Antibody mutations at the surface of a putative pre-16S rRNA nuclease

The surface this antibody covers is one face of a helix and the loops beside it, where a leucine and a tryptophan lie among charged side chains. It belongs to a putative pre-16S rRNA nuclease from Gemmatimonadota, and the binder is an antibody Fv. Every structure and binding effect described here is computed, not measured.

Target sequence: MSRILGLDYGQKRIGVAISDPTRTIASPHSTLQRRVGKRPPWPELKRIAEEGEVTEAVIGLPLDLEGNEGAWALEVREFGAEVERRLGISVHWIDERLTSVVAERAVRGMGLKRSQREQKGRVDAAAAALILRYHLDRLRSMRGSDDEA

Starting antibody: VH: EVQLQESGPSLVKPSQTLSLTCSVTGDSITYYVWSWIRKFPGNKLEYMGYISLDGSVYYHPSLKSRISITRDTSKNQYYLQLNSVTTEDTATYYCASISQSVWGAGTTVTVSS VL: DIVLTQSPATLSVTPGDSVSLSCRASQSVDNFLHWYQQKSHESPRLLIKYADMLMSGIPSRFSGSGSGTDFTLSINSVETEDFGMYFCQQGKTSHFTFGGGTKLEIK

In silico complex, binder last:
């Protein structure tokens, strides 16, 4: 019934992924552009959440190597607070170091030339899907324990 | 429009506790990360620490034994306490938002006998 | 801590000159390097975020470049209102640090 949104919040772009209504499959959705010095594209994010009947979001948290928050991770937390306030949905946090997203970005980025900007958008949406997939897998593990009972 | 204003004493004696208030207007402090930064004579800037959206704190390691950052969401204020001050703590103290790039006007504190 | 070394410490110029200010980090900060201007008796003003992203309202004569450990703030044709202190700041780690500053002064 309700879907979960996956978000990869970047300096220039926001990767978007969405689950199916049973919260089983994570799929890349889109990539939104950010303008330097401007607010995120809240109208488009709101439209995506409303059309998908989204009630929750999961956002990747880019901690440093020691697990601490640098300035960017703190800005990502503030983005999550705005997601809750503006979209009226709950936000969950995923430590990106616990997912394959860092390695996937590195491998896919190394294969891209600078003239391949539209392919970078596909990389960002895929990164959001990996973040969402990690969250869905964790939820499935909890249900798997219940099913065995 | 978010605005910040520091307040507190301009003179503190050595070994005492320096206490400053940052008053925030224009939005709730619960939506942002708030920091304390100081500028020493000679124009050296030092980042002191922050309080995050959930009230958790980070302190610069050189200050960790002496610093406390707290907030009162009902007053929309956050606070700096720096214990056991010395003349080396004489500085202009700023409150600031990390992501909004909004700074208070600063308040100069002299630590002197 | 990541040490940021700014050079030169002082730069004396005539309005109309073009200048470059250097910031060098002791280890890579990727693009998490920001530039501030501070004039006497004012709060710092953010000019450039993430190495090269010019903030809204900042004149286009300002630009930033670099990544990793070496960063440059450039001012094309200095104007009289540009004199003051310039600081770099890194936000790569939770231990945010500032450079020592460069004073831009009239010759």
């Amino acid at each position: 019934m309700s879907r979960i949104l996956g978000l990869d919040y970047g300096q220039k772009r926001i990767g978007v992924a969405i689950s199916d209504p049973t919260r089983t499959i994570a799929s890349p959705h889109s990539t939104l552009q950010r303008r330097v010095g401007k607010r995120p594209p809240w109208p488009e994010l709101k439209r995506i959440a409303e059309e998908g009947e989204v009630t929750e979001a999961v956002i990747g948290l880019p901690l440093d190597l020691e697990g601490n928050e640098g300035a960017w991770a703190l800005e990502v937390r503030e983005f999550g607070a705005e997601v809750e306030r503006r979209l009226g949905i709950s936000v969950h946090w995923i430590d990106e170091r616990l997912t394959s997203v860092v390695a996937e970005r590195a491998v896919r980025g190394m294969g891209l030339k600078r003239s391949q900007r539209e392919q970078k958008g596909r990389v960002d949406a895929a990164a959001a899907a990996l973040i969402l997939r990690y969250h869905l897998d964790r939820l499935r593990s909890m249900r798997g324990s219940d099913d065995e009972a | 429009e978010v605005q910040l204003q520091e307040s507190g004493p301009s003179l503190v004696k050595p070994s005492q506790t320096l206490s400053l208030t940052c008053s925030v207007t224009g939005d709730s402090i619960t939506y942002y990360v708030w920091s304390w930064i100081r500028k020493f004579p000679g124009n050296k800037l030092e980042y002191m620490g922050y309080i995050s959206l959930d009230g958790s704190v980070y302190y610069h390691p050189s200050l960790k034994s002496r610093i406390s950052i707290t907030r009162d969401t009902s007053k929309n204020q956050y606070y700096l306490q720096l214990n056991s001050v010395t003349t080396e703590d004489t500085a202009t103290y700023y409150c600031a938002s990390i992501s909004q790039s909004v700074w208070g006007a600063g308040t100069t504190v002299t630590v002197s006998s | 801590d990541i040490v940021l070394t700014q050079s030169p410490a002082t730069l004396s110029v005539t309005p109309g000159d073009s200048v470059s200010l250097s910031c060098r980090a002791s280890q890579s900060v990727d693009n998490f390097l920001h530039w501030y201007q501070q004039k006497s008796h004012e709060s710092p003003r953010l000019l450039i975020k993430y190495a090269d992203m010019l903030m809204s309202g900042i004149p286009s004569r300002f630009s930033g470049s670099g990544s990793g450990t070496d960063f440059t703030l450039s001012i094309n044709s200095v104007e009289t209102e540009d004199f003051g202190m310039y600081f770099c700041q890194q936000g790569k780690t939770s231990h945010f640090t500032f450079g020592g500053g460069t004073k831009l002064e009239i010759k």

Numbering is sequential along each chain and follows no antibody scheme. At the start, the heavy chain lies along target L74, R77, E78 and R85. The light chain meets target G70, A71, W72, L74 and E75, and reaches the loops at Q11, K12 and V36. Each variant is made from the current lead and compared with it, beginning with this design.

Q: What does light-chain K92R, in CDR-L3, do?

A: Predicted binding is unchanged. The lysine only grazes target D64 and G70, and the arginine grazes G70 alone. The charge is conserved at a position that has little contact either way.

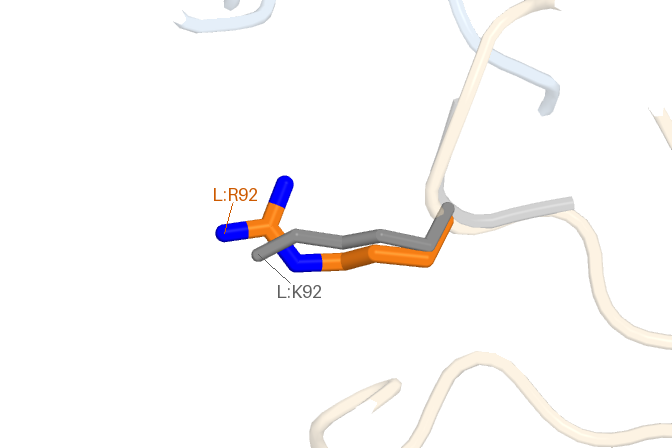
Light-chain K92R, with the old side chain gray and the new one orange; target residues, blue in other close-ups, are too distant to be drawn. The close-ups each come from a single predicted structure, whose polar contacts are dashed; the text counts only contacts that most of the models share.

Q: How does heavy-chain V33I, in CDR-H1, fare?

A: Predicted affinity stays level. Both residues rest against target L74 and E78 and make a backbone hydrogen bond to E78. Heavy-chain I98 gains contact with target L74, while heavy-chain S99 loses its contact with target E75 and its hydrogen bond to E78, so gains and losses may cancel.

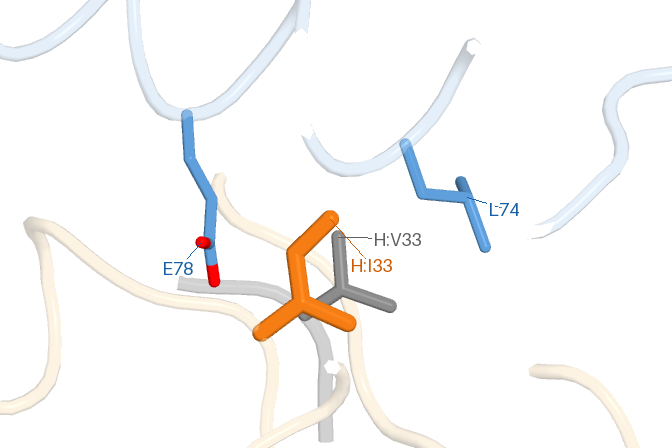
Heavy-chain V33I beside target L74 and E78.

Q: What follows from heavy-chain S52N/light-chain T93I?

A: The pair leaves predicted binding unchanged. In CDR-H2, asparagine brushes target L74 and R77 as serine does, and also E69. In CDR-L3, isoleucine keeps threonine's faint contact with target D64 and G70. Neither makes a firm interaction.

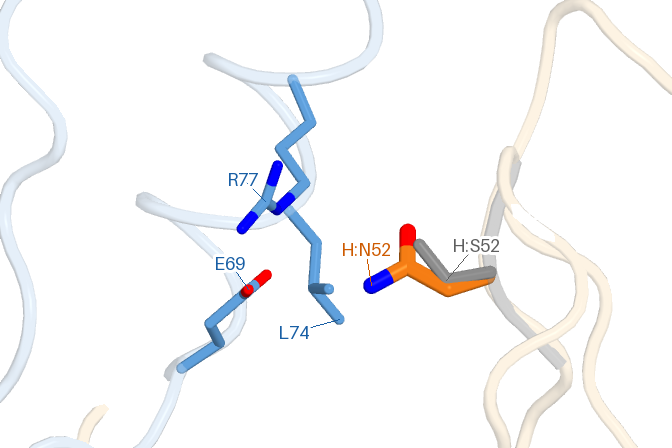
Heavy-chain S52N with target E69, L74 and R77.

Q: What is the effect of light-chain S94D, in CDR-L3?

A: Predicted affinity is about the same. Serine skims target D64, N68, E69 and G70, whereas aspartate lies against E69 and forms a backbone-to-backbone hydrogen bond with it. That bond does not use the new acidic group, and heavy-chain S99 meanwhile loses contact with target E75.

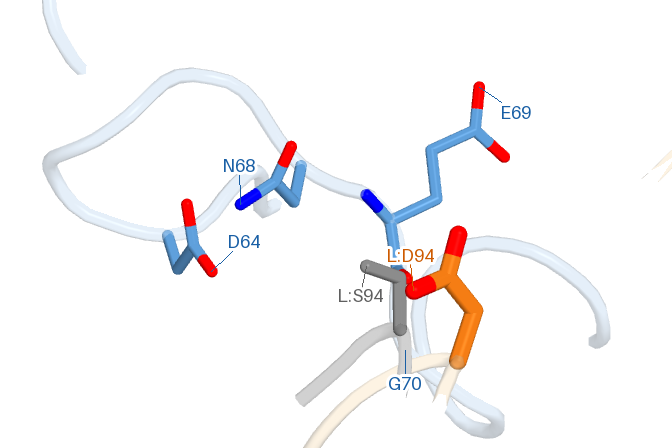
Light-chain S94D near target D64, N68, E69 and G70.

Q: What happens with the framework mutation light-chain K49R?

A: There is no real change in predicted binding. Either positive side chain forms a salt bridge with target E75, which probably explains the tolerance. Heavy-chain S99 loses contact with target E75, and light-chain F96 with target L74, at no evident cost.

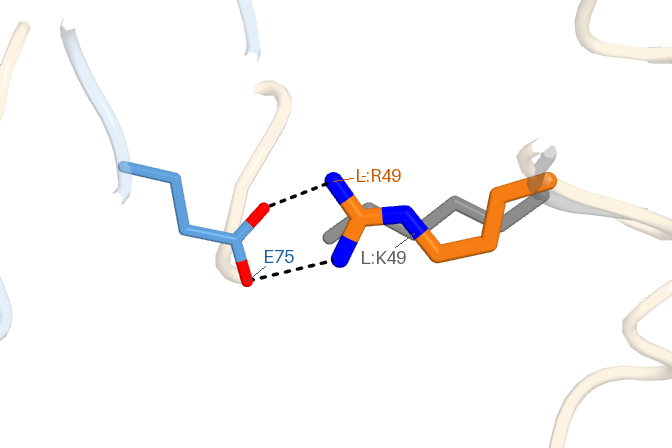
Light-chain K49R and target E75.

Q: How does heavy-chain Y50I, in CDR-H2, compare with the current lead?

A: Predicted affinity holds steady. Tyrosine sits against target L74, which the smaller isoleucine hardly reaches, and light-chain F96 also loses its contact with that leucine. The aromatic ring appears dispensable, at least when a hydrophobic residue replaces it.

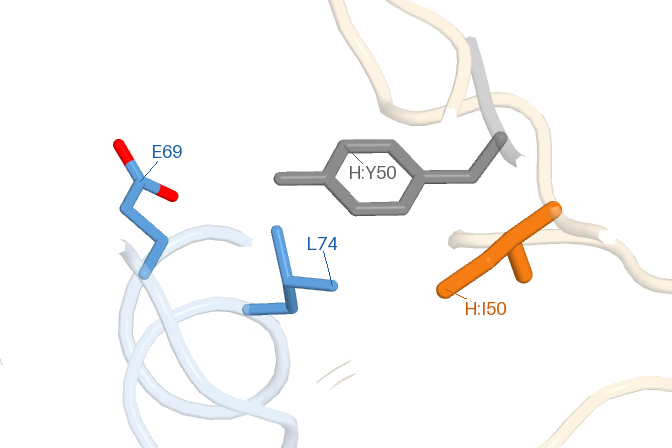
Heavy-chain Y50I with target E69 and L74.

Q: What does light-chain T93S do?

A: Predicted binding is unchanged. Threonine has only glancing contact with target D64 and G70, and serine has no consistent contact, so the missing methyl group seems to contribute little. The starting design is still the current lead.

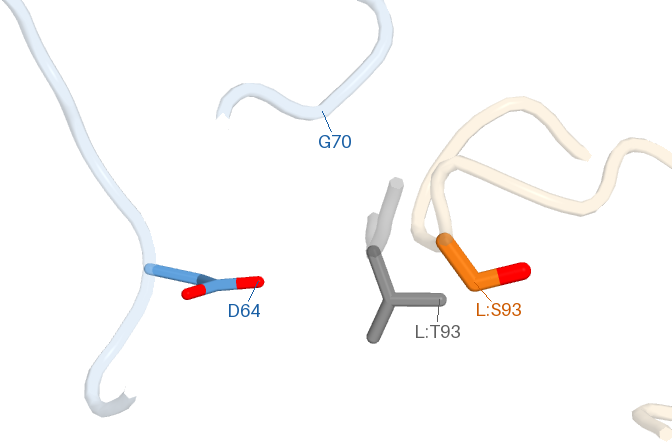
Light-chain T93S near target D64 and G70.

Q: What comes of heavy-chain I98L/light-chain F32N?

A: Predicted affinity rises, and this variant becomes the current lead. In CDR-H3, isoleucine grazes target A71 and L74, while leucine makes no stable contact in this model. In CDR-L1, phenylalanine rests on target W72, while asparagine only brushes A71 and W72.

Both positions lose contact, so their own interactions do not explain the gain. However, light-chain Y50 now packs against target V36 and E75, suggesting that the interface settles differently around that tyrosine. Neither mutation can be credited alone.

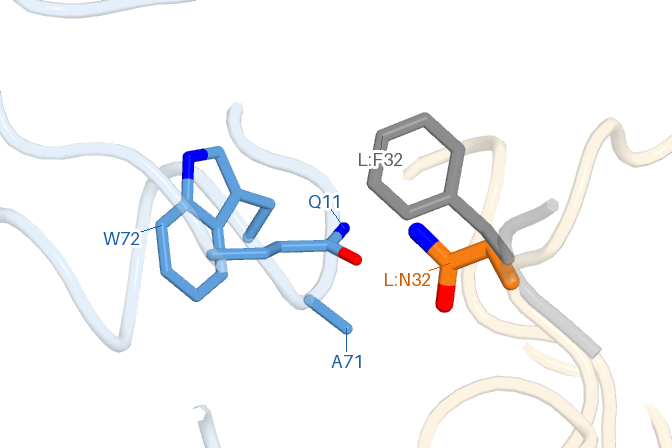
Light-chain F32N with target Q11, A71 and W72.

Q: How does light-chain M53F, in CDR-L2, fare?

A: Predicted binding is improved, and the mutation is carried forward. In the current lead, methionine lies against target V36 only, whereas phenylalanine covers R35, V36, G37 and K38. A broad, rigid ring plausibly suits this loop, where it can meet backbone and the nonpolar parts of side chains.

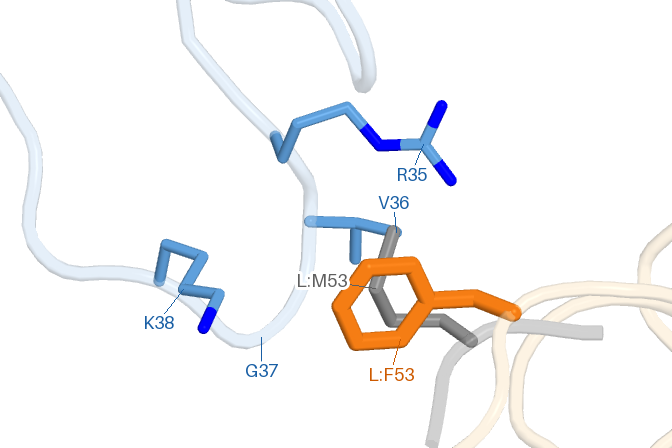
Light-chain M53F beside target R35, V36, G37 and K38.

Q: What is the effect of light-chain F53L?

A: Predicted affinity falls, so phenylalanine stays. Leucine keeps the contact with target V36 but gives up R35, G37 and K38. Since methionine and leucine both fall short, hydrophobicity alone seems insufficient, and the ring's size and shape probably matter.

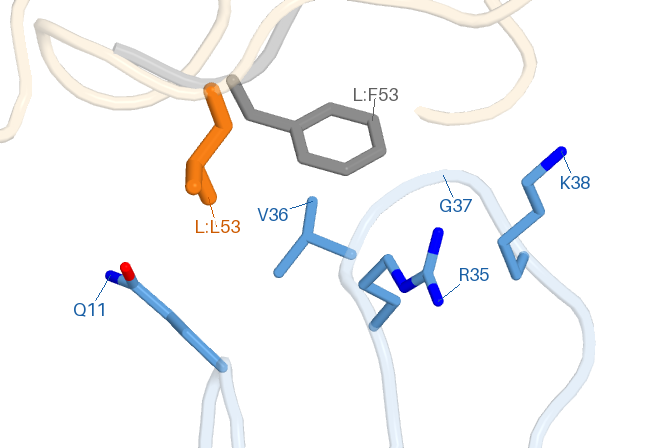
Light-chain F53L beside target Q11, R35, V36, G37 and K38.

Q: What happens with heavy-chain S52E?

A: Predicted binding is sharply reduced, and the variant is dropped. Serine just reaches target L74, but with glutamate the antibody cannot be placed reliably, leaving no new contacts to read. Repulsion from nearby target E69 is one possible cause, consistent with the earlier tolerance of neutral asparagine here.

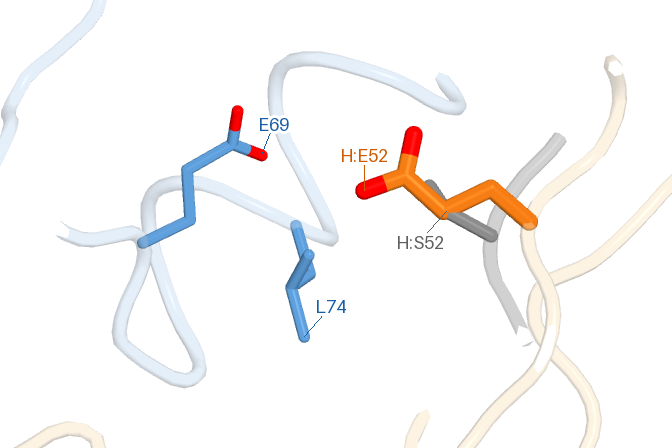
Heavy-chain S52E, laid onto the current lead's pose, with target E69 and L74.

Q: What does heavy-chain Y31N, in CDR-H1, do?

A: Predicted affinity is essentially unchanged, and tyrosine is retained. Both residues lie against target R85, and asparagine adds a hydrogen bond to it. That polar interaction may simply make up for the loss of the larger ring.

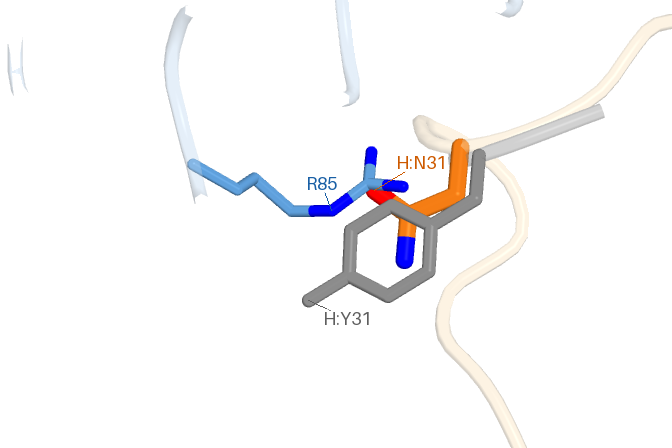
Heavy-chain Y31N and target R85.

Q: What follows from heavy-chain Y50F/light-chain F96W?

A: Predicted affinity is much lower, and neither mutation is kept. Heavy-chain residue 50 still rests on target L74 without its hydroxyl. In CDR-L3, tryptophan keeps phenylalanine's contacts with target A71 and L74 but loses G70. Heavy-chain D27 regains a salt bridge with target R85, present at the start but absent from the current lead.

These modest shifts do not explain so large a drop. Tryptophan may be too bulky for the beginning of the target helix, but the two mutations are not tested separately.

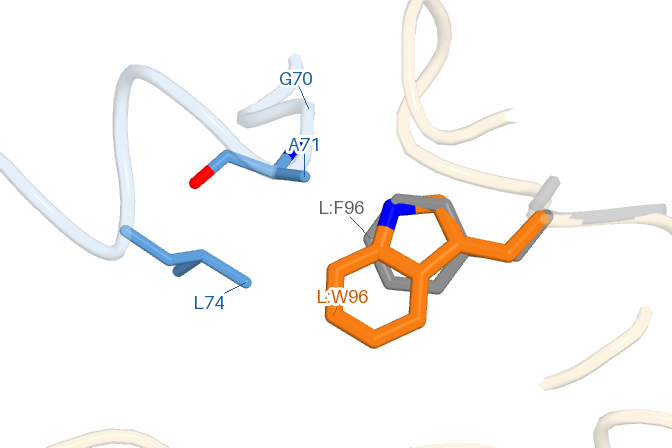
Light-chain F96W with target G70, A71 and L74.

Q: What happens with heavy-chain S52R?

A: Predicted affinity is higher, making this variant the current lead. Arginine settles against target L74, which serine only grazes. Heavy-chain Y32 gains a hydrogen bond to target E82, and heavy-chain D27 forms its salt bridge with target R85, though it also nears the like charge of E82. Light-chain F96 loses contact with target L74.

Arginine's long nonpolar stem can cover a leucine, and its charge may suit the acidic surroundings. That inference fits the results with asparagine and glutamate, although the arginine itself shows no salt bridge.

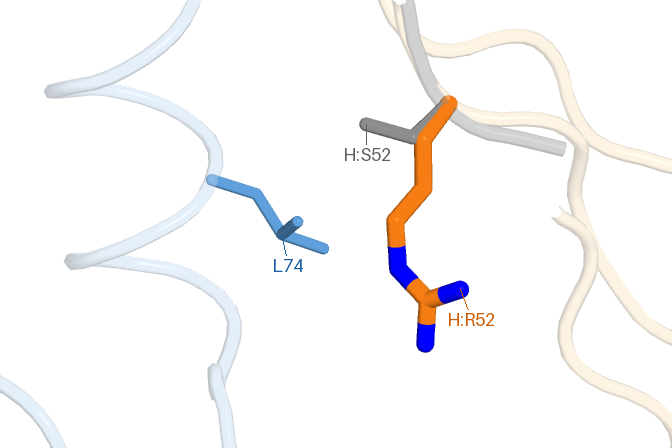
Heavy-chain S52R and target L74.

Q: How does light-chain S94Q fare?

A: Predicted binding is unchanged. Serine skims target N68, E69 and G70, while the longer glutamine leans on N68. Closer contact with this polar loop apparently adds little, and the mutation is not kept.

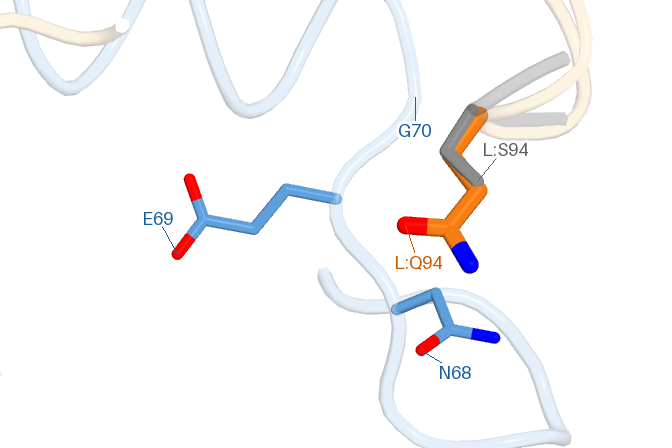
Light-chain S94Q near target N68, E69 and G70.

Q: What is the effect of light-chain S94K?

A: Predicted affinity again stays level, so serine remains. Lysine also replaces serine's faint loop contacts with packing against target N68. Acidic, neutral and basic replacements all behave alike here, suggesting little preference for charge.

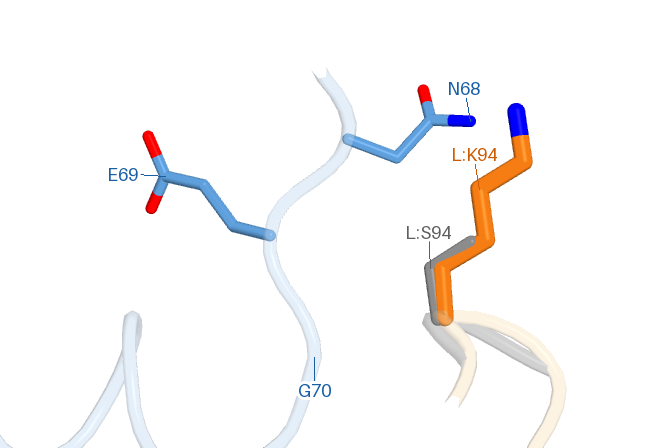
Light-chain S94K near target N68, E69 and G70.

Q: What comes of heavy-chain Y50E/light-chain N32S?

A: Predicted affinity falls steeply, and the current lead stands. Before the change, the tyrosine rests on target L74 and the asparagine brushes target A71 and W72. Afterward there is no dependable model of the complex. Placing an acid near target L74 and E69 could be costly where isoleucine is tolerated, but a contribution from the light-chain mutation cannot be excluded.

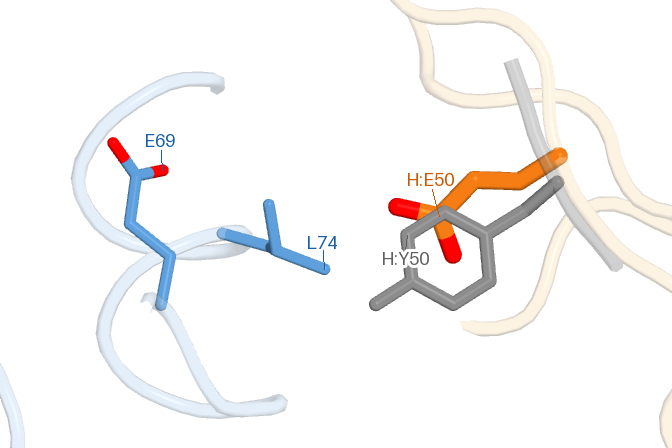
Heavy-chain Y50E, laid onto the current lead's pose, with target E69 and L74.

The best design overall carries heavy-chain S52R/I98L and light-chain F32N/M53F. Its predicted affinity is much higher than that of the start, and its interface is modelled with confidence.

Final antibody: VH: EVQLQESGPSLVKPSQTLSLTCSVTGDSITYYVWSWIRKFPGNKLEYMGYIRLDGSVYYHPSLKSRISITRDTSKNQYYLQLNSVTTEDTATYYCASLSQSVWGAGTTVTVSS VL: DIVLTQSPATLSVTPGDSVSLSCRASQSVDNNLHWYQQKSHESPRLLIKYADFLMSGIPSRFSGSGSGTDFTLSINSVETEDFGMYFCQQGKTSHFTFGGGTKLEIK

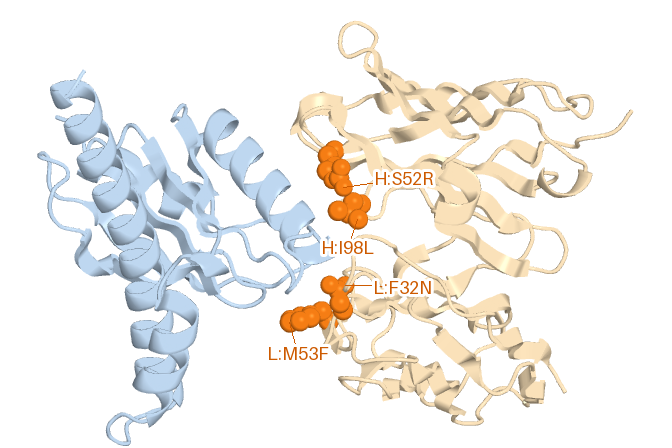
The whole final complex, with the target pale blue, the antibody pale orange and the side chains that differ from the start shown as orange spheres.

Along the target helix, the predictions favor nonpolar packing bordered by polar partners. In the final model, heavy-chain V33, Y50, R52 and now L98 surround target L74. Heavy-chain Y32, V33 and L53 meet target E78, and heavy-chain D27, Y31 and Y32 engage target R85. Target E75 takes a salt bridge from light-chain K49, where arginine also serves, and a hydrogen bond from light-chain Y50, which also covers target Q11, V36 and W72. Light-chain G91 and F96 hold target A71. Several of these positions are never varied, so their importance is inferred from contacts alone.

The clearest predicted preferences are an aromatic ring at light-chain 53, against the target loop around R35 and V36, and a long, positive side chain at heavy-chain 52. Leucine at heavy-chain 98 and asparagine at light-chain 32 are favored as a pair, while the mutations tried at light-chain 92 to 94 offer little. The predictions argue against glutamate at heavy-chain 52, an aliphatic replacement for the ring at light-chain 53, and the combinations heavy-chain Y50F/light-chain F96W and heavy-chain Y50E/light-chain N32S.